Substitutions in a nanobody against an Actinoplanes MarR family regulator

The target was a DNA-binding MarR family transcriptional regulator from Actinoplanes: MTTAVVPTPAGNLLSSSEEQFFNLFLSAAAAVHRRVSTDLVHDHSITLSDYRALRNLDVATDRRMRLQALADASFLSRSRISRMVRTFERRGFVQRERAEDDGRGWYVRLTPAGQSWLTYFEHSYAQSVRRHALSALDPAAVRAVTAAAQLLA

The starting binder was a nanobody, numbered sequentially along its chain: DVQLVESGGGLVQPGGSLRLSCVASGFTRRIPPMGWVRQAPGKGLEWVSYIFNNGDKFYADSVEGRFAISRDNAKNTLYLQMNRLKPEDTAVYYCAKEYFGPGAPFFDDKGIAGQGTQVTVSS

Predicted structure:
């Protein structure tokens, strides 16, 4: 007669290999973000966060988003997105529009000039991503990291 | 090194016209998008117009229909034709390659944006 013994998990803390994975995952993402952003600032005086915010607008319906929705999609605070949008307005990349039906909010719209600038920036972005993120990975590694990232999103 | 020299500003009456020129030198590879920005007294920089290598042209709402940007690649010269000028158009106008954010380096660098050219619209 077998006694049912529920195995106690080996500790409630992270193992050494689990700790290493998590630390490297966060560190690698941060380092790549910083390096790509540095290249874009050097080449075009925009950050990677700027580029990604413009990309979010480009793929949005009618190329516009509520200001708070853009902040959320960009993982930025309300104050940071507001400052970024003001800079974008001065550069002609976006326009703010008052929400027509409720009158209390603002939309941010990517302008045709902003679309052309985004296309121009894309060359430097792609080159930087290849240099700093992709050159160290073979296709199988890229697929594995992509699959893992999809599970965690 | 890229150098940009603006000219063609002046004093003009409302409704008048001016043509600004920007002679560029030092381009060795890709010709970047180019444009005009302006700074009115006590105000920040405001974009006016851009022209891209494929010929696409863009204008700020405040000048659309009145201003026309063009580029003569053989002469390395950028133009801004300004028609139906208004007092609100009074500003220092700067030629810029790849205008970038507040206080763009071109305007802090003596060799790139130069001094600009003053446009004054007044009766």
């Amino acid at each position: 007669m077998t006694t049912a013994v529920v195995p106690t998990p080996a500790g409630n803390l992270l193992s050494s290999s689990e700790e290493q994975f998590f630390n490297l995952f966060l560190s690698a993402a941060a380092a790549v973000h910083r390096r790509v952003s540095t290249d874009l600032v050097h080449d075009h005086s925009i950050t990677l966060s700027d580029y990604r915010a413009l990309r979010n607008l480009d793929v949005a319906t009618d190329r516009r988003m509520r200001l708070q929705a853009l902040a959320d999609a960009s993982f930025l605070s309300r104050s940071r997105i507001s400052r970024m949008v003001r800079t974008f307005e001065r550069r002609g990349f976006v326009q703010r529009e008052r929400a027509e039906d409720d009158g209390r909010g603002w939309y941010v719209r990517l302008t045709p000039a902003g679309q052309s600038w985004l296309t121009y920036f894309e060359h430097s972005y792609a080159q930087s991503v290849r240099r700093h993120a992709l050159s160290a990975l073979d296709p199988a590694a890229v697929r594995a990291v992509t699959a893992a990232a999809q599970l965690l999103a | 090194d890229v150098q940009l020299v603006e000219s063609g500003g002046g004093l003009v009456q409302p409704g008048g016209s001016l043509r600004l020129s920007c002679v560029a030198s030092g381009f060795t590879r890709r010709i970047p998008p180019m444009g005009w920005v302006r700074q009115a007294p006590g105000k920040g920089l405001e974009w006016v117009s851009y022209i891209f290598n494929n010929g696409d042209k863009f204008y700020a709402d405040s000048v659309e229909g009145r201003f026309a940007i063009s580029r003569d690649n053989a002469k390395n010269t950028l133009y801004l034709q300004m028609n139906r000028l208004k007092p609100e158009d009074t500003a220092v106008y700067y030629c810029a390659k790849e205008y970038f954010g507040p206080g763009a380096p071109f305007f802090d660098d003596k060799g790139i944006a130069g001094q600009g050219t003053q446009v004054t619209v007044s009766s």

All structures and binding outcomes here were computed, and none was measured.

The first candidate was P33V+F58Q+P102Q. In the starting design, the initial reference, binder P33 lay against target W117 and Y120, F58 against target P112, A113 and S116, and P102 against target R90. On this prediction, the substitutions would weaken binding. The binder could not be placed reliably, and no single change could be blamed.

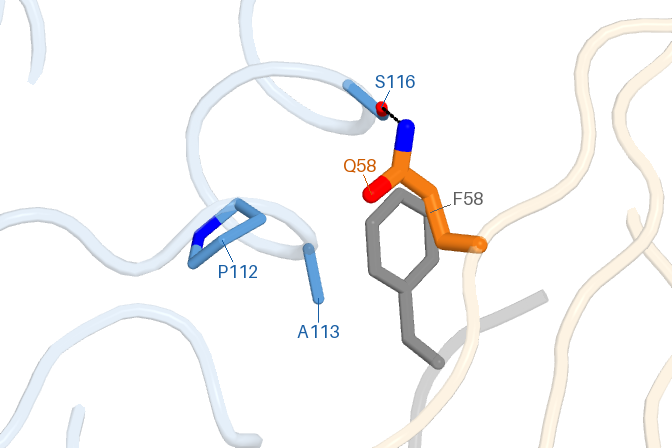
F58Q beside target P112, A113 and S116, with the old side chain gray, the new one orange and target residues blue. Each close-up shows one of several predicted models, with close polar atoms joined by dashes; the text follows the consensus of the predictions, so the two can differ.

In R30I+Y50F+F100S, binder R30 had no lasting contact, Y50 hydrogen-bonded to the target R91 backbone and leaned on W117, and F100 grazed target D43, H44 and R91. The prediction flagged a possible affinity loss. No dependable pose emerged. Phenylalanine lacks the hydroxyl for that hydrogen bond, which may have contributed.

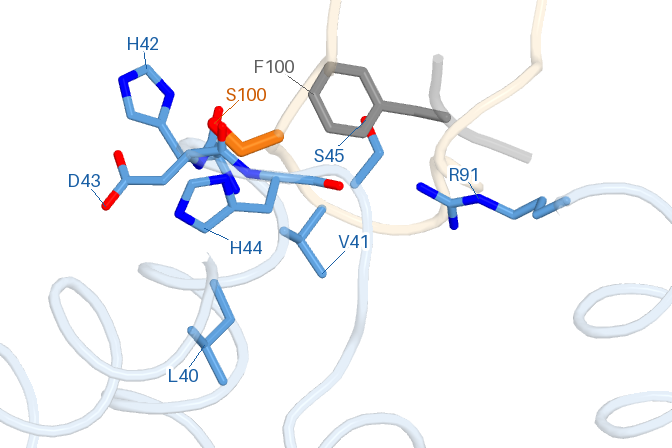
F100S overlaid on the reference pose, near target D43, H44 and R91.

F52N replaced a binder ring that rested on target S116 and W117. With it in place, the binder was predicted to hold the target more loosely. Its position was uncertain, but a small polar amide probably could not cover the tryptophan as phenylalanine had.

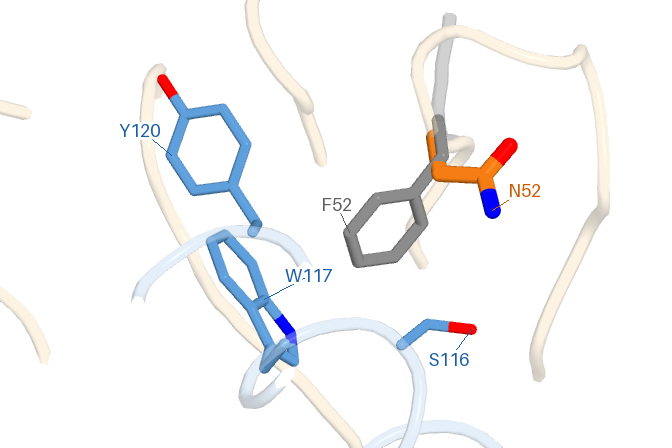
F52N overlaid on the reference pose, near target S116, W117 and Y120.

R30Q+P33A+F52P changed the binder's noncontacting R30 and two residues lying against target W117. Edited this way, the binder was expected to bind less strongly. No clear placement resulted. Reduced cover for W117, or backbone strain from the new proline, could have been responsible.

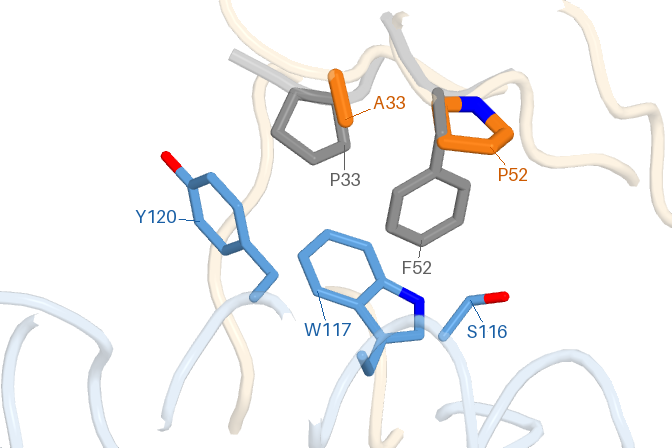
F52P and P33A overlaid on the reference pose, near target S116, W117 and Y120.

F58L exchanged the binder ring over target P112, A113 and S116 for a branched side chain. The computed call was weaker binding than the reference. The pose was unresolved, but since leucine is also nonpolar, the flat ring shape seemed to matter more than hydrophobicity alone.

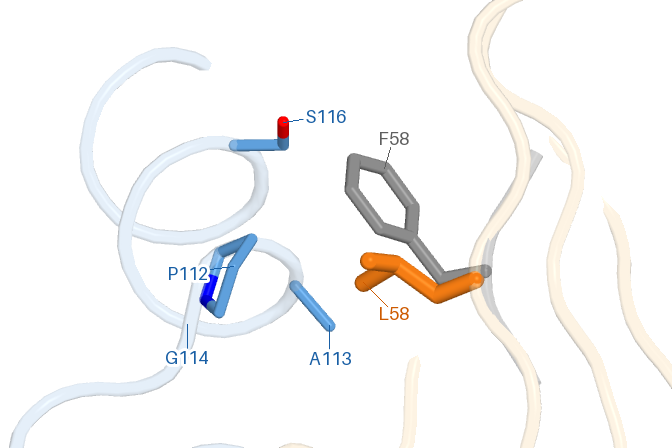
F58L overlaid on the reference pose, near target P112, A113 and S116.

Y50E put an acid in place of the binder tyrosine bridging target R91 and W117. As modelled, it would make binding weaker. No reliable contacts could be assigned. Glutamate has no ring to lay on tryptophan, and burying its charge was probably costly.

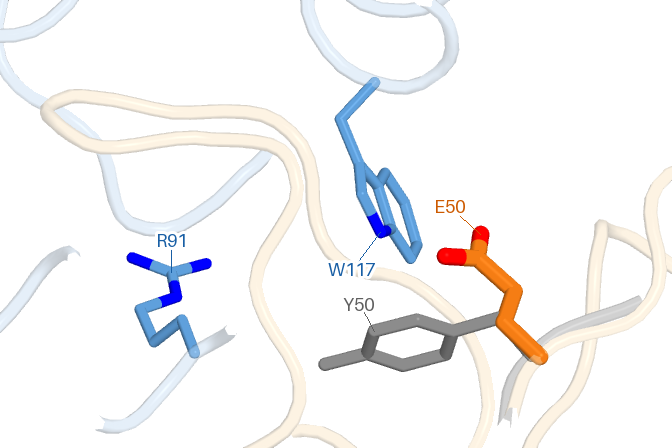
Y50E overlaid on the reference pose, near target R91 and W117.

P33I+Y50K+F58V altered binder residues that together touched target R91, P112, A113, S116, W117 and Y120. It was flagged for a possible loss of predicted affinity. The binding arrangement was unclear, though removing two aromatic rings was a plausible cause.

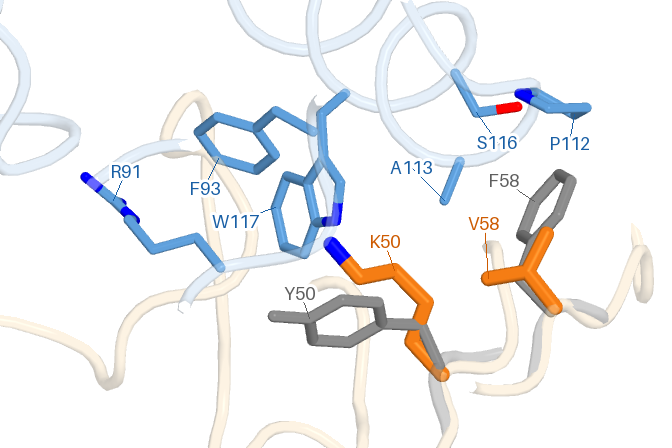
F58V and Y50K overlaid on the reference pose, near target R91, P112, A113, S116 and W117.

F52T put threonine where the binder's phenylalanine met target S116 and W117. Once it was introduced, modelled binding was looser. No trustworthy pose was found. Like asparagine, threonine was probably too small and polar to stand in for the ring.

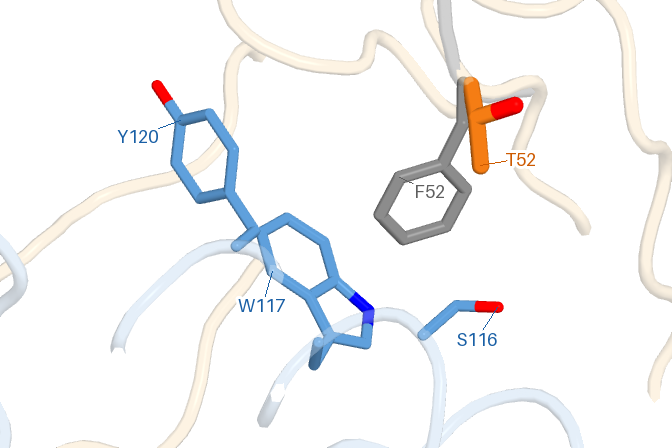
F52T overlaid on the reference pose, near target S116, W117 and Y120.

F100Y added a hydroxyl to a binder ring that only brushed target D43, H44 and R91. So edited, the binder was expected to bind less strongly. It could not be positioned with confidence, and the light original contacts did not explain the loss.

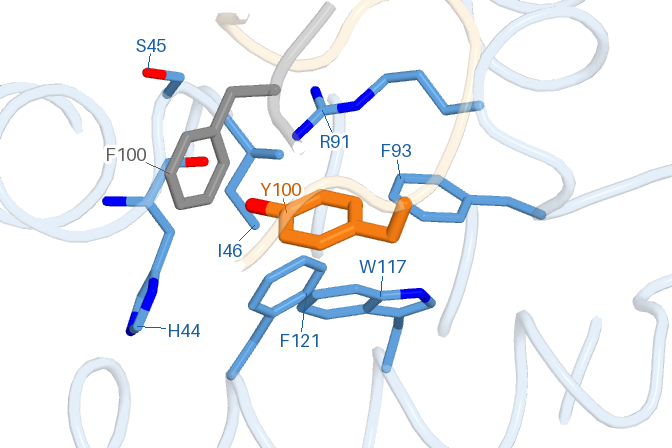
F100Y overlaid on the reference pose, near target H44, R91, F93 and W117.

Y50T+F52L+P102L replaced two binder rings beside target W117 and the proline against target R90. Predicted binding was weakened relative to the reference. The complex was poorly defined. Lost aromatic packing was a likely factor, although the three effects could not be separated.

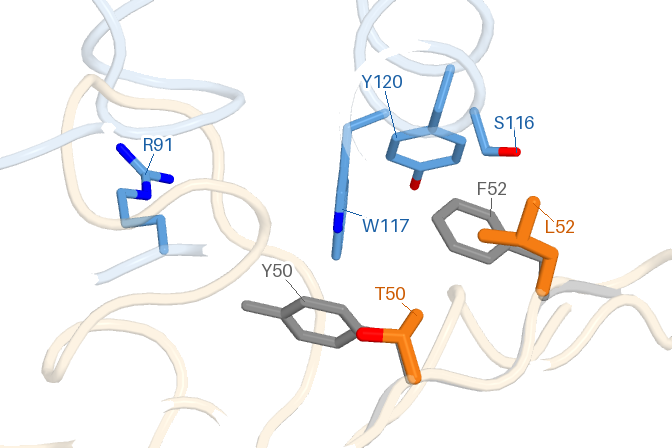
F52L and Y50T overlaid on the reference pose, near target R91, S116 and W117.

F58H swapped the binder phenylalanine on target P112, A113 and S116 for histidine. On this prediction, it would strengthen binding, and the candidate became the reference. H58 kept that packing and added a hydrogen bond to S116. Binder D56 also gained a hydrogen bond to target S116, as did the binder G101 backbone to target S45. Histidine probably suited this patch by staying flat while offering the serine a polar partner.

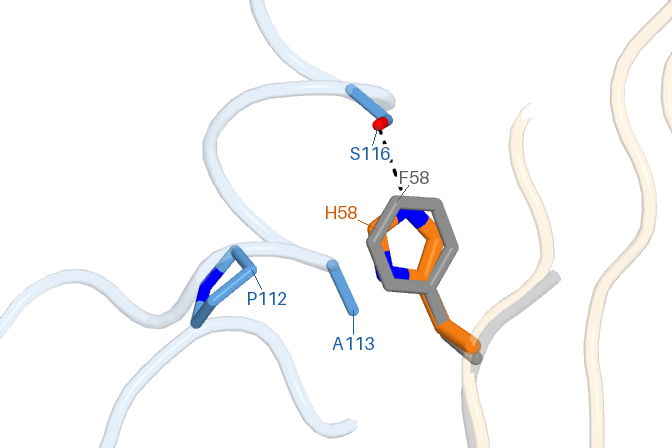
F58H beside target P112, A113 and S116.

Y50H+E98Q+P102A changed the binder tyrosine on target R91 and W117, along with E98, which hydrogen-bonded to target H44 and Y120 and lay against W117 and Y120. Binder P102 by then had no consistent contact. The prediction flagged a large possible affinity loss. No credible pose remained. Shortening residue 50 and neutralizing residue 98 may have disturbed hydrogen bonds at both sites.

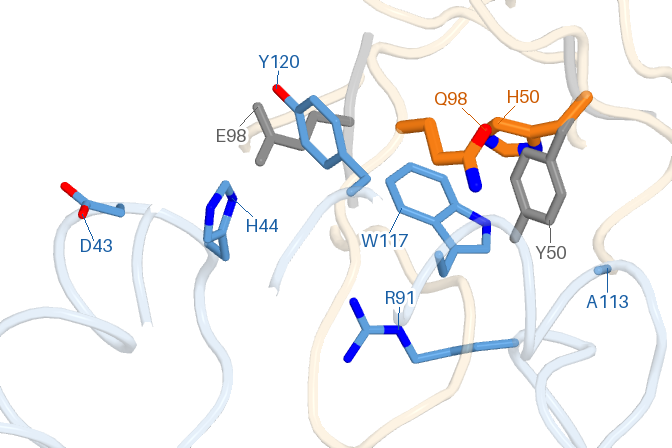
E98Q and Y50H overlaid on the reference pose, near target H44, R91, W117 and Y120.

D56T replaced the binder aspartate hydrogen-bonded to target S116. With threonine there, the binder was predicted to bind more tightly, and this became the reference. T56 only skimmed S116, and the bond from binder G101 to target S45 disappeared, so the contacts did not explain the gain.

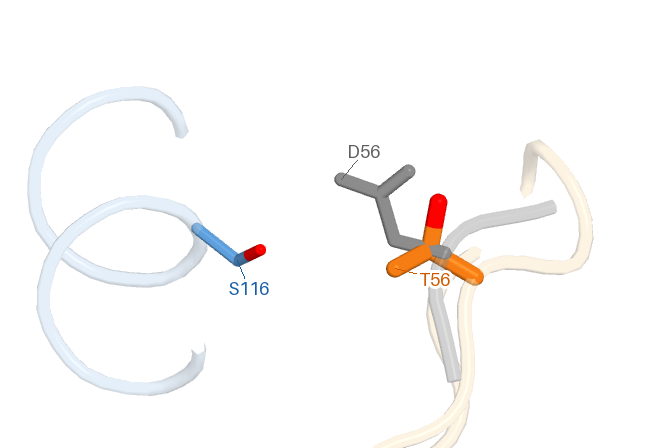
D56T beside target S116.

P105Q changed a binder proline resting against target S45. With this substitution, the binder was expected to bind less strongly. Q105 made no persistent contact. The result did not show whether that mattered or whether glutamine simply suited the loop poorly.

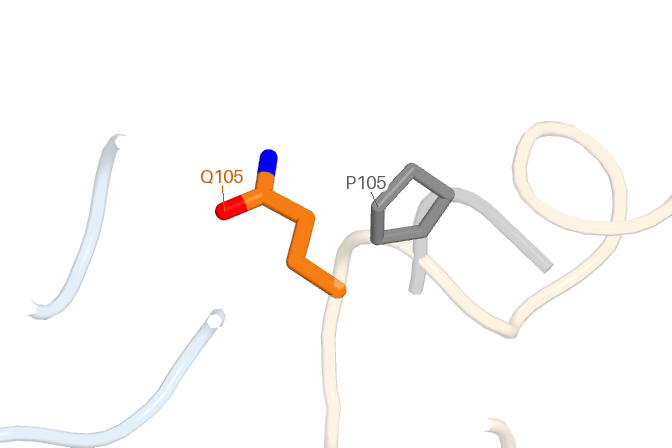
P105Q, with the reference binder overlaid on the new pose.

In Y99L+P105S+F106M, binder Y99 had lightly touched target H44 and S45, P105 had rested on target S45, and F106 had no regular partner. The computed call was improved binding, and all three substitutions entered the reference. L99 settled against target F93 and W117, while S105 and M106 made no lasting contact. Leucine's fit against those rings was one possible explanation, but none of the changes was tested alone.

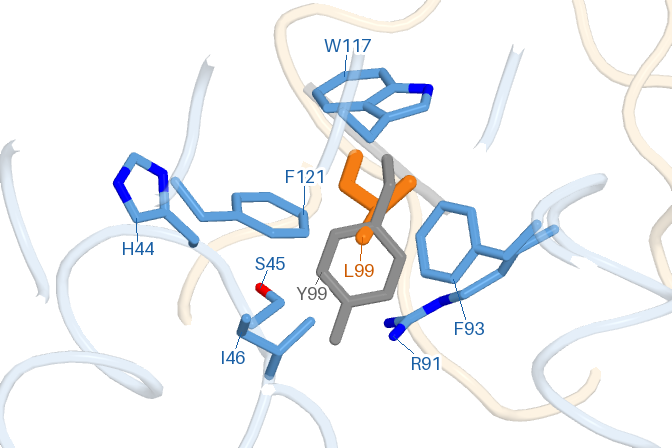
Y99L near target H44, S45, F93 and W117.

K110M removed the charge from a binder lysine that grazed target D43, H44 and S45. As predicted, it would make binding weaker. M110 had no stable contact, and a loose attraction between the lysine and target D43 may have been lost.

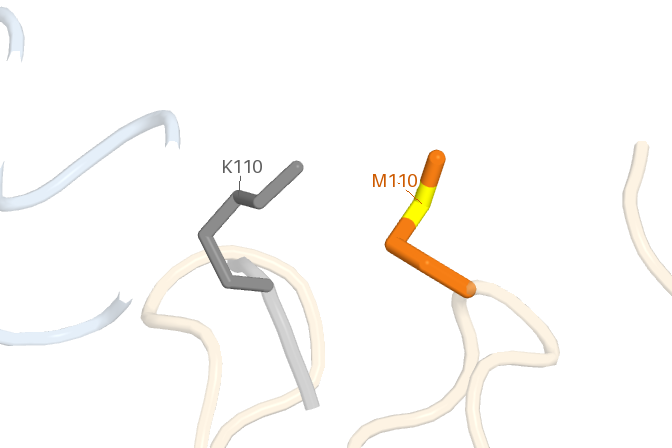
K110M, with the reference binder overlaid on the new pose.

L99D put an acid in place of the binder leucine against target F93 and W117. The prediction flagged it as possibly neutral for affinity, and the reference kept L99. D99 only brushed target D43, while binder F100 gained packing against target H44. Either that compensated, or the leucine's contacts had contributed little.

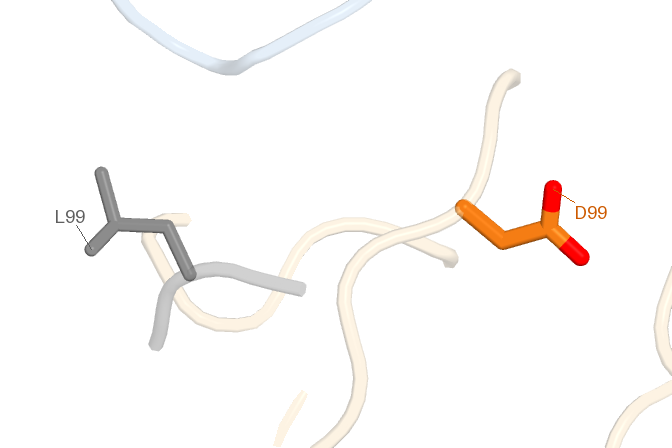
L99D, with the reference binder overlaid on the new pose.

The best design overall carried D56T+F58H+Y99L+P105S+F106M: DVQLVESGGGLVQPGGSLRLSCVASGFTRRIPPMGWVRQAPGKGLEWVSYIFNNGTKHYADSVEGRFAISRDNAKNTLYLQMNRLKPEDTAVYYCAKELFGPGASMFDDKGIAGQGTQVTVSS

It was predicted to bind far better than the starting design, with moderate confidence in the modelled interface.

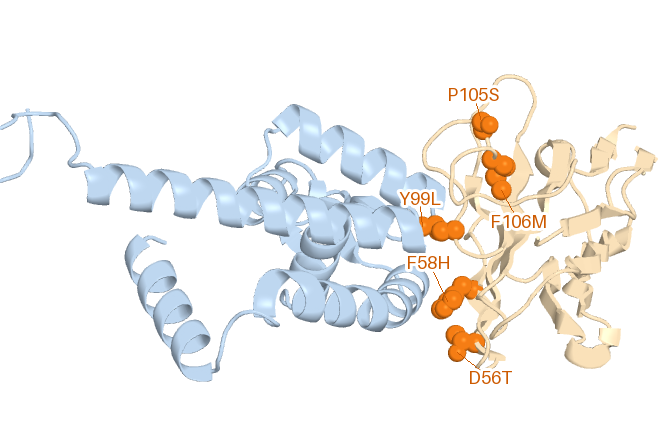
The final complex, with the target pale blue, the binder pale orange and side chains that differ from the start as orange spheres.

The predictions favored a binder that surrounded target W117 with P33, Y50 and F52. Single substitutions supported tyrosine at 50, which also hydrogen-bonded to the target R91 backbone, and phenylalanine at 52, whereas P33 was changed only in combinations. At binder 58 they favored a flat ring, preferably histidine with its bond to target S116. Binder E98 bonded to target H44 and Y120 but was never changed alone. Binder W47, against target R90 to G92 and A113, and D61, bonded to target Q95, went untested.

Elsewhere on the binder, the predictions preferred threonine to aspartate at 56 and lysine to methionine at 110. They favored L99, S105 and M106 as a set, although position 99 also tolerated aspartate. They argued against glutamate at 50, small polar residues at 52, leucine at 58, tyrosine at 100 and glutamine at 105, and most strongly against Y50H+E98Q+P102A.